Designing a nanobody against ribosomal protein bS16

The target is bS16, a protein of the small ribosomal subunit, from Candidatus Tagabacteria.

Target sequence: MLKIRLQRVGRSKDPSFRLILTDSRKPPRSGKRLELLGSYDARRGSPQFKTERIKHWLSKGAQTSETANNLLVDAKIIEGKKKKVR

Starting nanobody: QVQLQESGGGLVQTGGSLRLSCKASGRTDGIHSIAWSRQAPGKQREFVASIKSSDGRTYYSGSVKGRFTVSRDNAKETVYLQMNDLKPEDSAVYYCAAHEIRDSGSGFDIHIYWGRGTQVTVSS

In silico complex, binder last:
């Protein structure tokens, strides 16, 4: 199953995130992303997302994590309802 | 929740100046940064400048560095964008946004609260 999720990078007080495409059936490891779909830099408050690549994978049935969905909705990349985060 | 209202947009000639304001109201605790972004027709929103709530550090995109200055007045709960030496490519709708980041220990949660935007048009 293809999944779009946020990968945390950087320091905890000023975190950065990468939006990544992964295969959820494989063991989670830092070097196993299939594609980098964008980033969010907390220092700048700057989402930089590859909109057409994201929409492509969603059209192919990729699932989003709750946090990835919510950020993409807030960043105006996709439409939808925000989800409860566990 | 925080609500944001931009003002100060308008029509100016190349080389001119404008100052945009972003007034915050409602719940403002927990906001990590206030950022200015802009969106021209047919393009994605792009980062312009930001100011960090905790210490006032500022960040600028390369295209505006040296021409734009972000600042804040905490007493008025307002963030400003001073835009100098304006160019036609600066024409866009300018948005301010509040970025809230909650670190729950086991995860993170990012919320972006946008203003309605204010139009800046720079004529040649």

The site spans target strand residues R8, F17 and Y40, loops around D14 and R43 to P47, and a helical stretch including L71 and D74. Numbering is sequential along each chain, without an antibody scheme. All structures and binding effects here are computed, not measured in a laboratory. Each mutant is made from the best design so far and compared with it, and its changes are kept only if it does better.

1. Binder H99 in CDR3 hydrogen bonds to target Y40 and the G45 backbone, while binder D103 forms a salt bridge with target R8. What do H99D and D103V do to the strength of the complex? Prediction: They weaken it. D99 lies against target Y40 and bonds to the S46 backbone, while V103 finds no steady partner. Giving up the salt bridge with nothing in return may contribute.

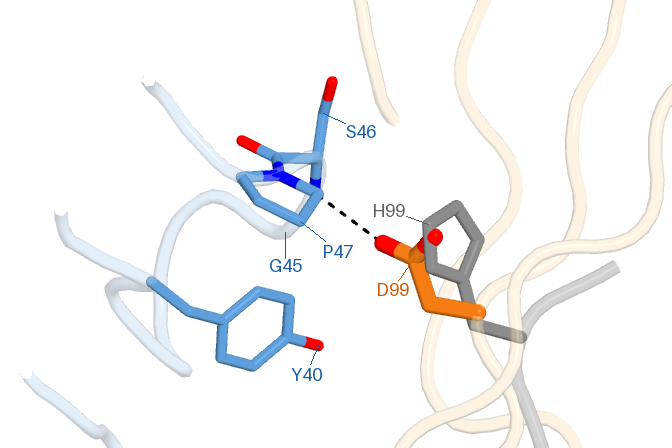
H99D near target Y40, G45, S46 and P47, with the old side chain gray, the new one orange and target residues blue. Only one of the repeated predictions is pictured each time, with dashes for its possible hydrogen bonds; the discussion ignores those that don't recur across predictions.

2. Binder K52 in CDR2 pairs with target D14, and binder I112 in CDR3 rests on target L71, D74 and A75. Do K52Y and I112N strengthen the hold on the target? Prediction: No, binding gets much weaker. No reliable pose emerges. Removing a charge pair and putting a polar amide on a hydrophobic patch could each be costly.

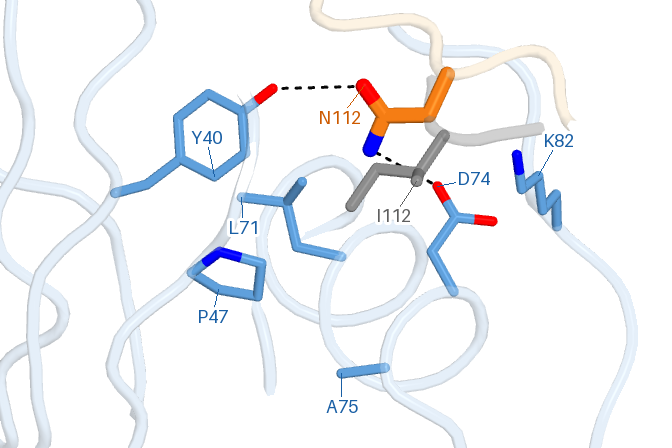
I112N near target L71, D74 and A75.

3. Binder S50 in CDR2 hydrogen bonds to the target R44 backbone, and binder I112 sits on the target helix. Does the S50Q, I112L mutant bind less or more avidly? Prediction: Far less avidly. Its placement is uncertain. Leucine keeps the hydrophobic character, so either its different branching or glutamine's extra length may spoil the fit.

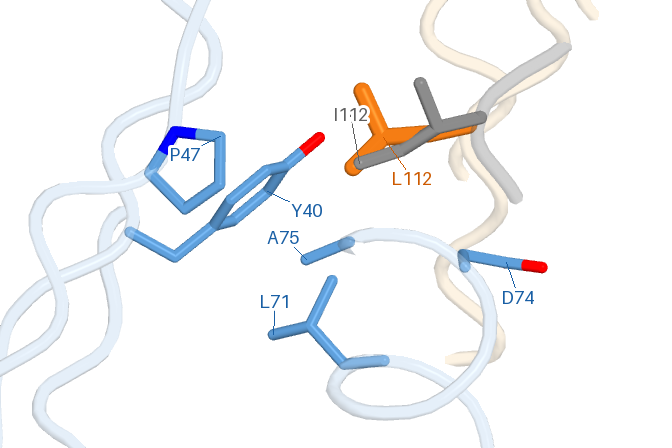
I112L near target L71, D74 and A75.

4. Binder I110 in CDR3 nestles among target F17, Y40 and L71, while binder S50 meets the target R44 backbone. What do S50W and I110W do to the complex? Prediction: They weaken it greatly. The mutant has no dependable pose, plausibly because tryptophan is too bulky for one or both positions.

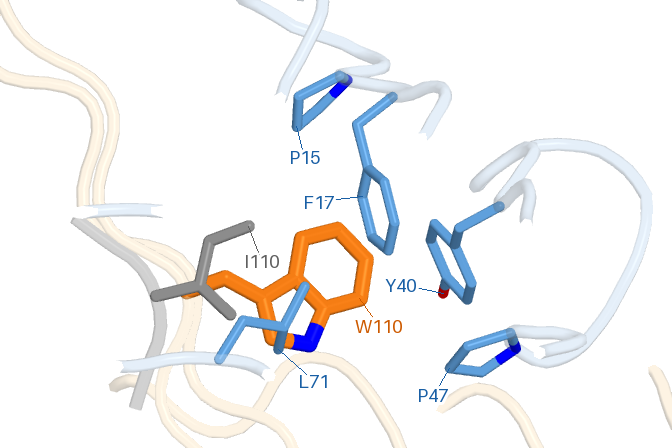
I110W near target F17, Y40 and L71.

5. Binder Y59 in CDR2 lies along target R43 and R44, with binder S50 and I110 placed as before. Do S50D, Y59I and I110T strengthen binding? Prediction: No, it gets weaker. D50 trades the backbone bond for a salt bridge with target R43, but binder K52 now lies near that same positive charge. I59 keeps its partners, while T110 loses target L71. Repulsion and poorer hydrophobic coverage may outweigh the new bridge.

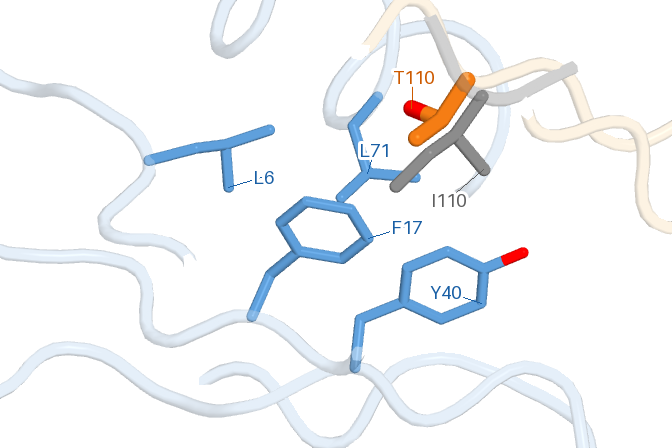
I110T near target F17, Y40 and L71.

6. Binder S50, K52 and Y59 engage the target R44 backbone, D14 and the R43–R44 pair, respectively. Does the S50E, K52E, Y59L mutant bind less or more avidly? Prediction: Far less avidly. No trustworthy pose results. Acids might seem suited to an arginine-rich loop, but E52 would face the negative target D14, a likely penalty.

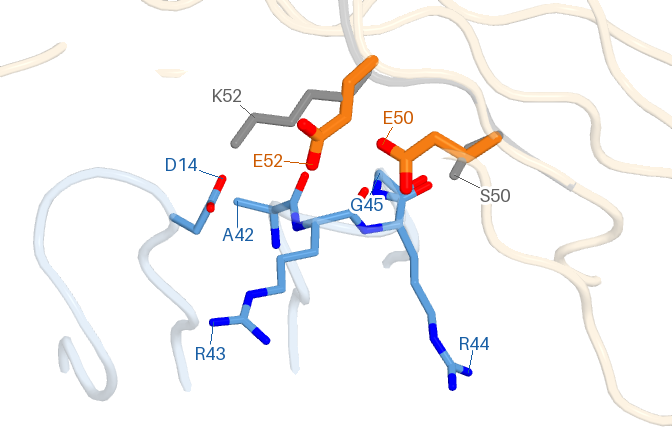
S50E and K52E laid onto the earlier design's pose, near target D14, R43 and R44.

7. Binder K52 pairs with target D14, binder R57 has no steady partner, and binder F108 in CDR3 covers target L6, F17 and T67. What do K52Y, R57V and F108G do to the complex? Prediction: They weaken it sharply. The pose is again unresolved. Tyrosine cannot replace the salt bridge and glycine offers no side chain for packing, so either may be responsible.

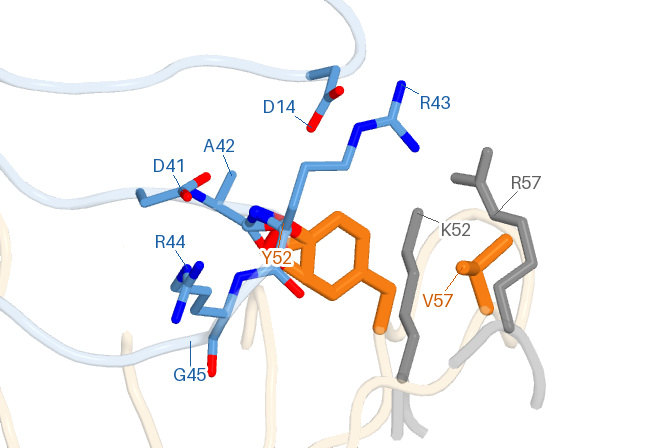
K52Y and R57V near target D14, A42 and R43.

8. In CDR3, binder H99 bonds to target Y40 and G45, binder D103 to target R8, and binder H111 to target K82. Do H99F, D103F and H111T strengthen binding? Prediction: Yes, they do. F99 settles against target S46 and P47, F103 meets target P15, and T111 only grazes the surface. Binder S33 picks up a bond to the target G45 backbone. Packing rings against prolines may repay the lost polar contacts, though no single change can be credited. All three are carried forward.

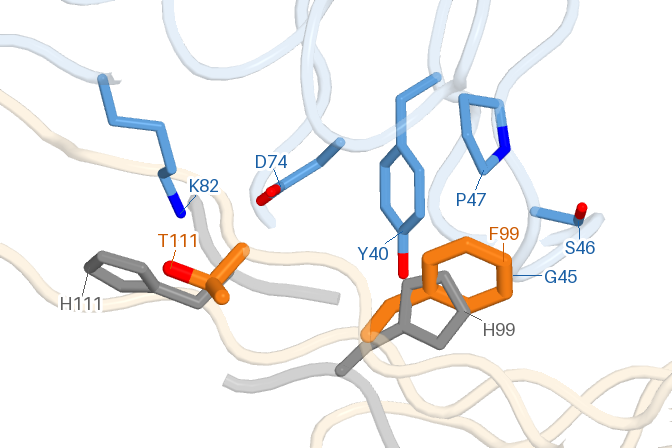
H99F and H111T near target S46, P47, D74 and K82.

9. Binder A35 in CDR1 brushes target S46, binder Y59 lies on target R44, and binder F103 on target P15. Does the A35L, Y59I, F103P mutant bind less or more avidly? Prediction: Far less avidly. It cannot be placed with confidence. Leucine may crowd the target loop, isoleucine may pack less well than tyrosine, or proline may distort CDR3.

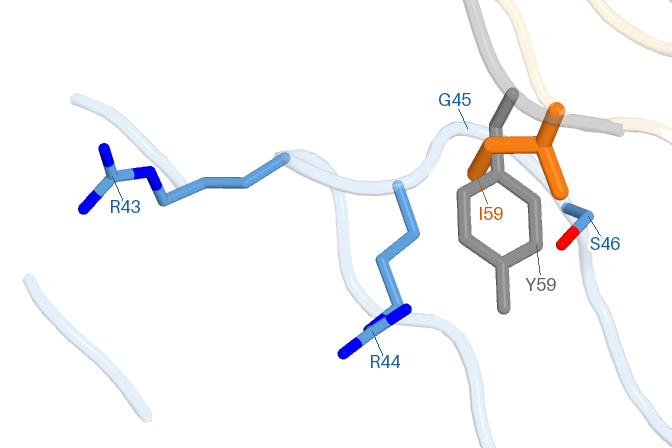
Y59I near target R43 and R44.

10. Binder F108 now contacts target L6, R8 and F17, while binder D109 skims target T67 and V85. What do F108M and D109S do to the complex? Prediction: They strengthen it. M108 lies against target R8 and F17, S109 stays peripheral, and binder F99 reaches target G45. Flexible methionine may fit more comfortably than a rigid ring, though removing the acid could also help. Both changes are kept.

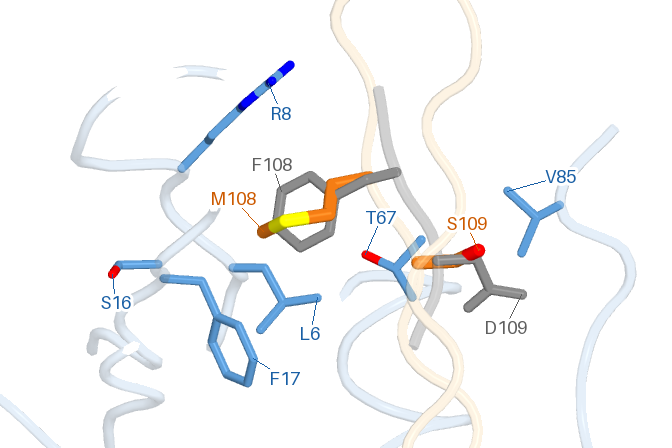
F108M and D109S near target R8, F17 and T67.

11. Binder H32 in CDR1 touches target P15 and A42 and hydrogen bonds to target Y40, while binder D29 and S106 have no steady partners. Do D29F, H32N and S106D strengthen binding? Prediction: No, it stays roughly where it was. N32 makes only glancing contact, F29 and D106 make no lasting contact, and binder K52 gains a bond to the target A42 backbone. The histidine's contacts appear replaceable. These changes are dropped.

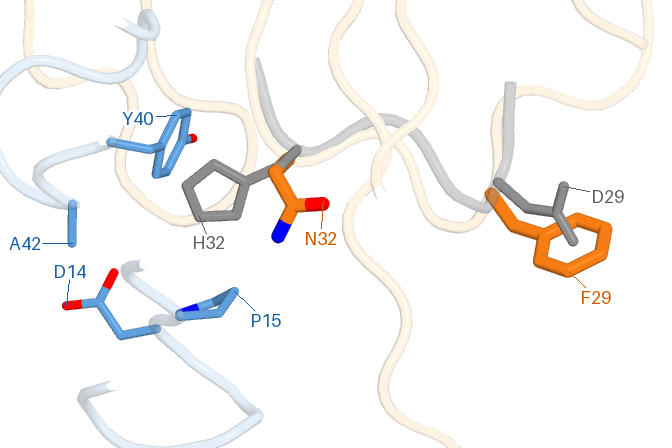
H32N and D29F with target P15, Y40 and A42.

12. Binder F99 lies along target G45 to P47, binder F103 on target R8 and P15, and binder I110 on target L6, F17 and L71. Does the F99V, F103I, I110Y mutant bind less or more avidly? Prediction: Far less avidly. The nanobody shifts, with Y110 bonding to the target P15 and S16 backbone and leaving L71. V99 touches target Y40 and P47, I103 disengages, and binder K52 loses its salt bridge. Like tryptophan, tyrosine may be too large at 110.

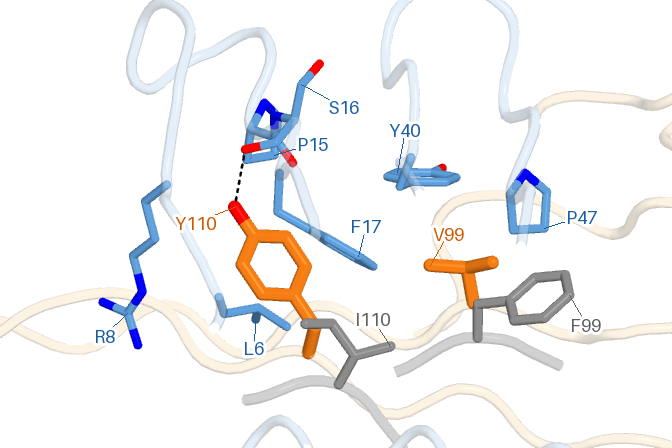
I110Y and F99V near target P15, F17, Y40 and P47.

13. Binder S33 in CDR1 hydrogen bonds to target Y40 and the G45 backbone, binder I101 touches target P15 and Y40, and binder F103 touches target R8 and P15. What do S33N, I101V and F103D do to the complex? Prediction: They weaken it. V101 keeps its partners and D103 restores the bridge to target R8, but contact between 103 and target P15 is lost. N33 also loses the backbone bond. These losses seem to outweigh the charge pair.

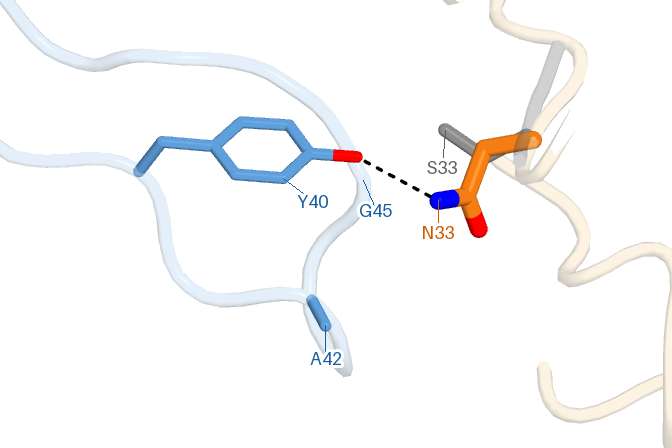
S33N near target Y40 and G45.

14. Binder S33 and I101 again flank target Y40, and binder S104 grazes target R86. Do S33G, I101V and S104Q strengthen binding? Prediction: No, it gets much weaker. G33 and V101 hardly reach the target, and Q104 has no steady partner. Losing serine's hydrogen bonds while shortening the isoleucine probably loosens this part of the interface.

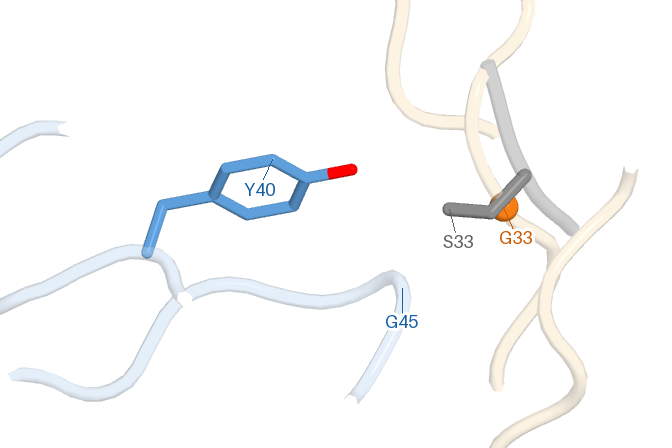
S33G near target Y40 and G45.

15. Binder H32 contacts target P15, Y40 and A42, and binder F103 contacts target R8 and P15. Does the H32W, F103V mutant bind less or more avidly? Prediction: More avidly. V103 keeps both partners, unlike the unengaged valine in the first mutant, while W32 has no steady target contact. Binder I31 now reaches target P15, binder K52 bonds to the target A42 backbone, and binder Y59 regains target R43. The benefit may come from neighbors resettling. Both changes are retained.

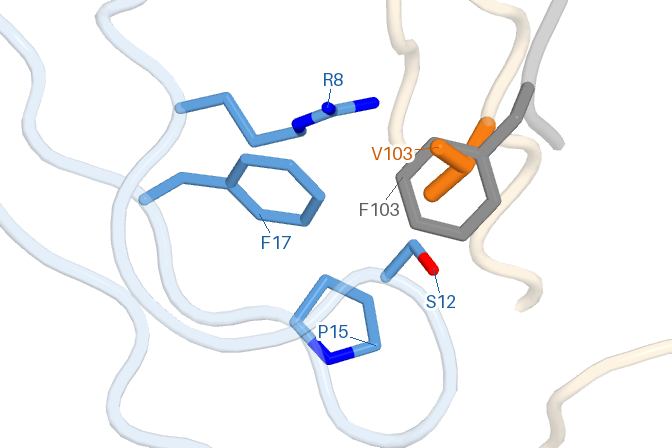
F103V near target R8 and P15.

16. Binder M108 rests on target R8 and F17, and binder T111 lightly touches target D74 and K82. What do M108F and T111R do to the complex? Prediction: They weaken it. F108 adds contact with target L6 and Q7. R111 forms a salt bridge with target D74 but approaches the positive K82, and binder K52 loses its backbone bond. Repulsion or the stiffer ring may cancel the gains.

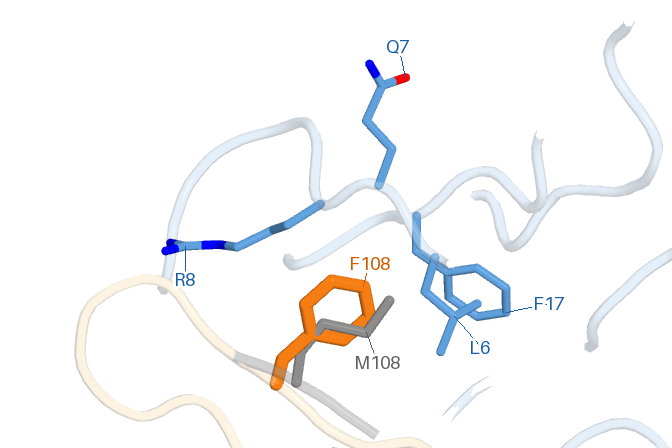
M108F near target L6, Q7, R8 and F17.

The best design overall is mutant 15, carrying H32W, H99F, D103V, F108M, D109S and H111T. It has a confidently modelled interface and is predicted to bind far better than the start.

Final sequence: QVQLQESGGGLVQTGGSLRLSCKASGRTDGIWSIAWSRQAPGKQREFVASIKSSDGRTYYSGSVKGRFTVSRDNAKETVYLQMNDLKPEDSAVYYCAAFEIRVSGSGMSITIYWGRGTQVTVSS

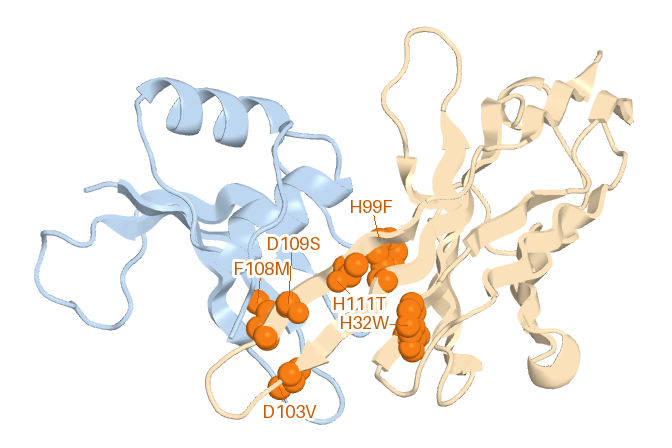
The final complex, with the target pale blue, the binder pale orange and side chains that differ from the start as orange spheres.

The predictions favor a largely hydrophobic CDR3. Binder F99 covers target S46 and P47, while binder I101 and I110 pack on target F17 and Y40. Binder V103 and M108 supply moderate, nonpolar side chains around target R8, P15 and F17. Binder I112 and framework W114 hold the target around L71 to K76.

Around this core, they favor small serines at binder 33 and 50 for bonding to the target loop backbone. They also favor positive K52 and R57 facing target D14, and aromatic F47 and Y59 along target R43 to S46.

Because changes always come in groups, the cautions are inferences. The predictions disfavor large rings or a polar residue at binder 110, replacing I112 or S33, enlarging S50, and removing the charge at 52. They also discourage trading packing for salt bridges, or adding a bridge that brings like charges together.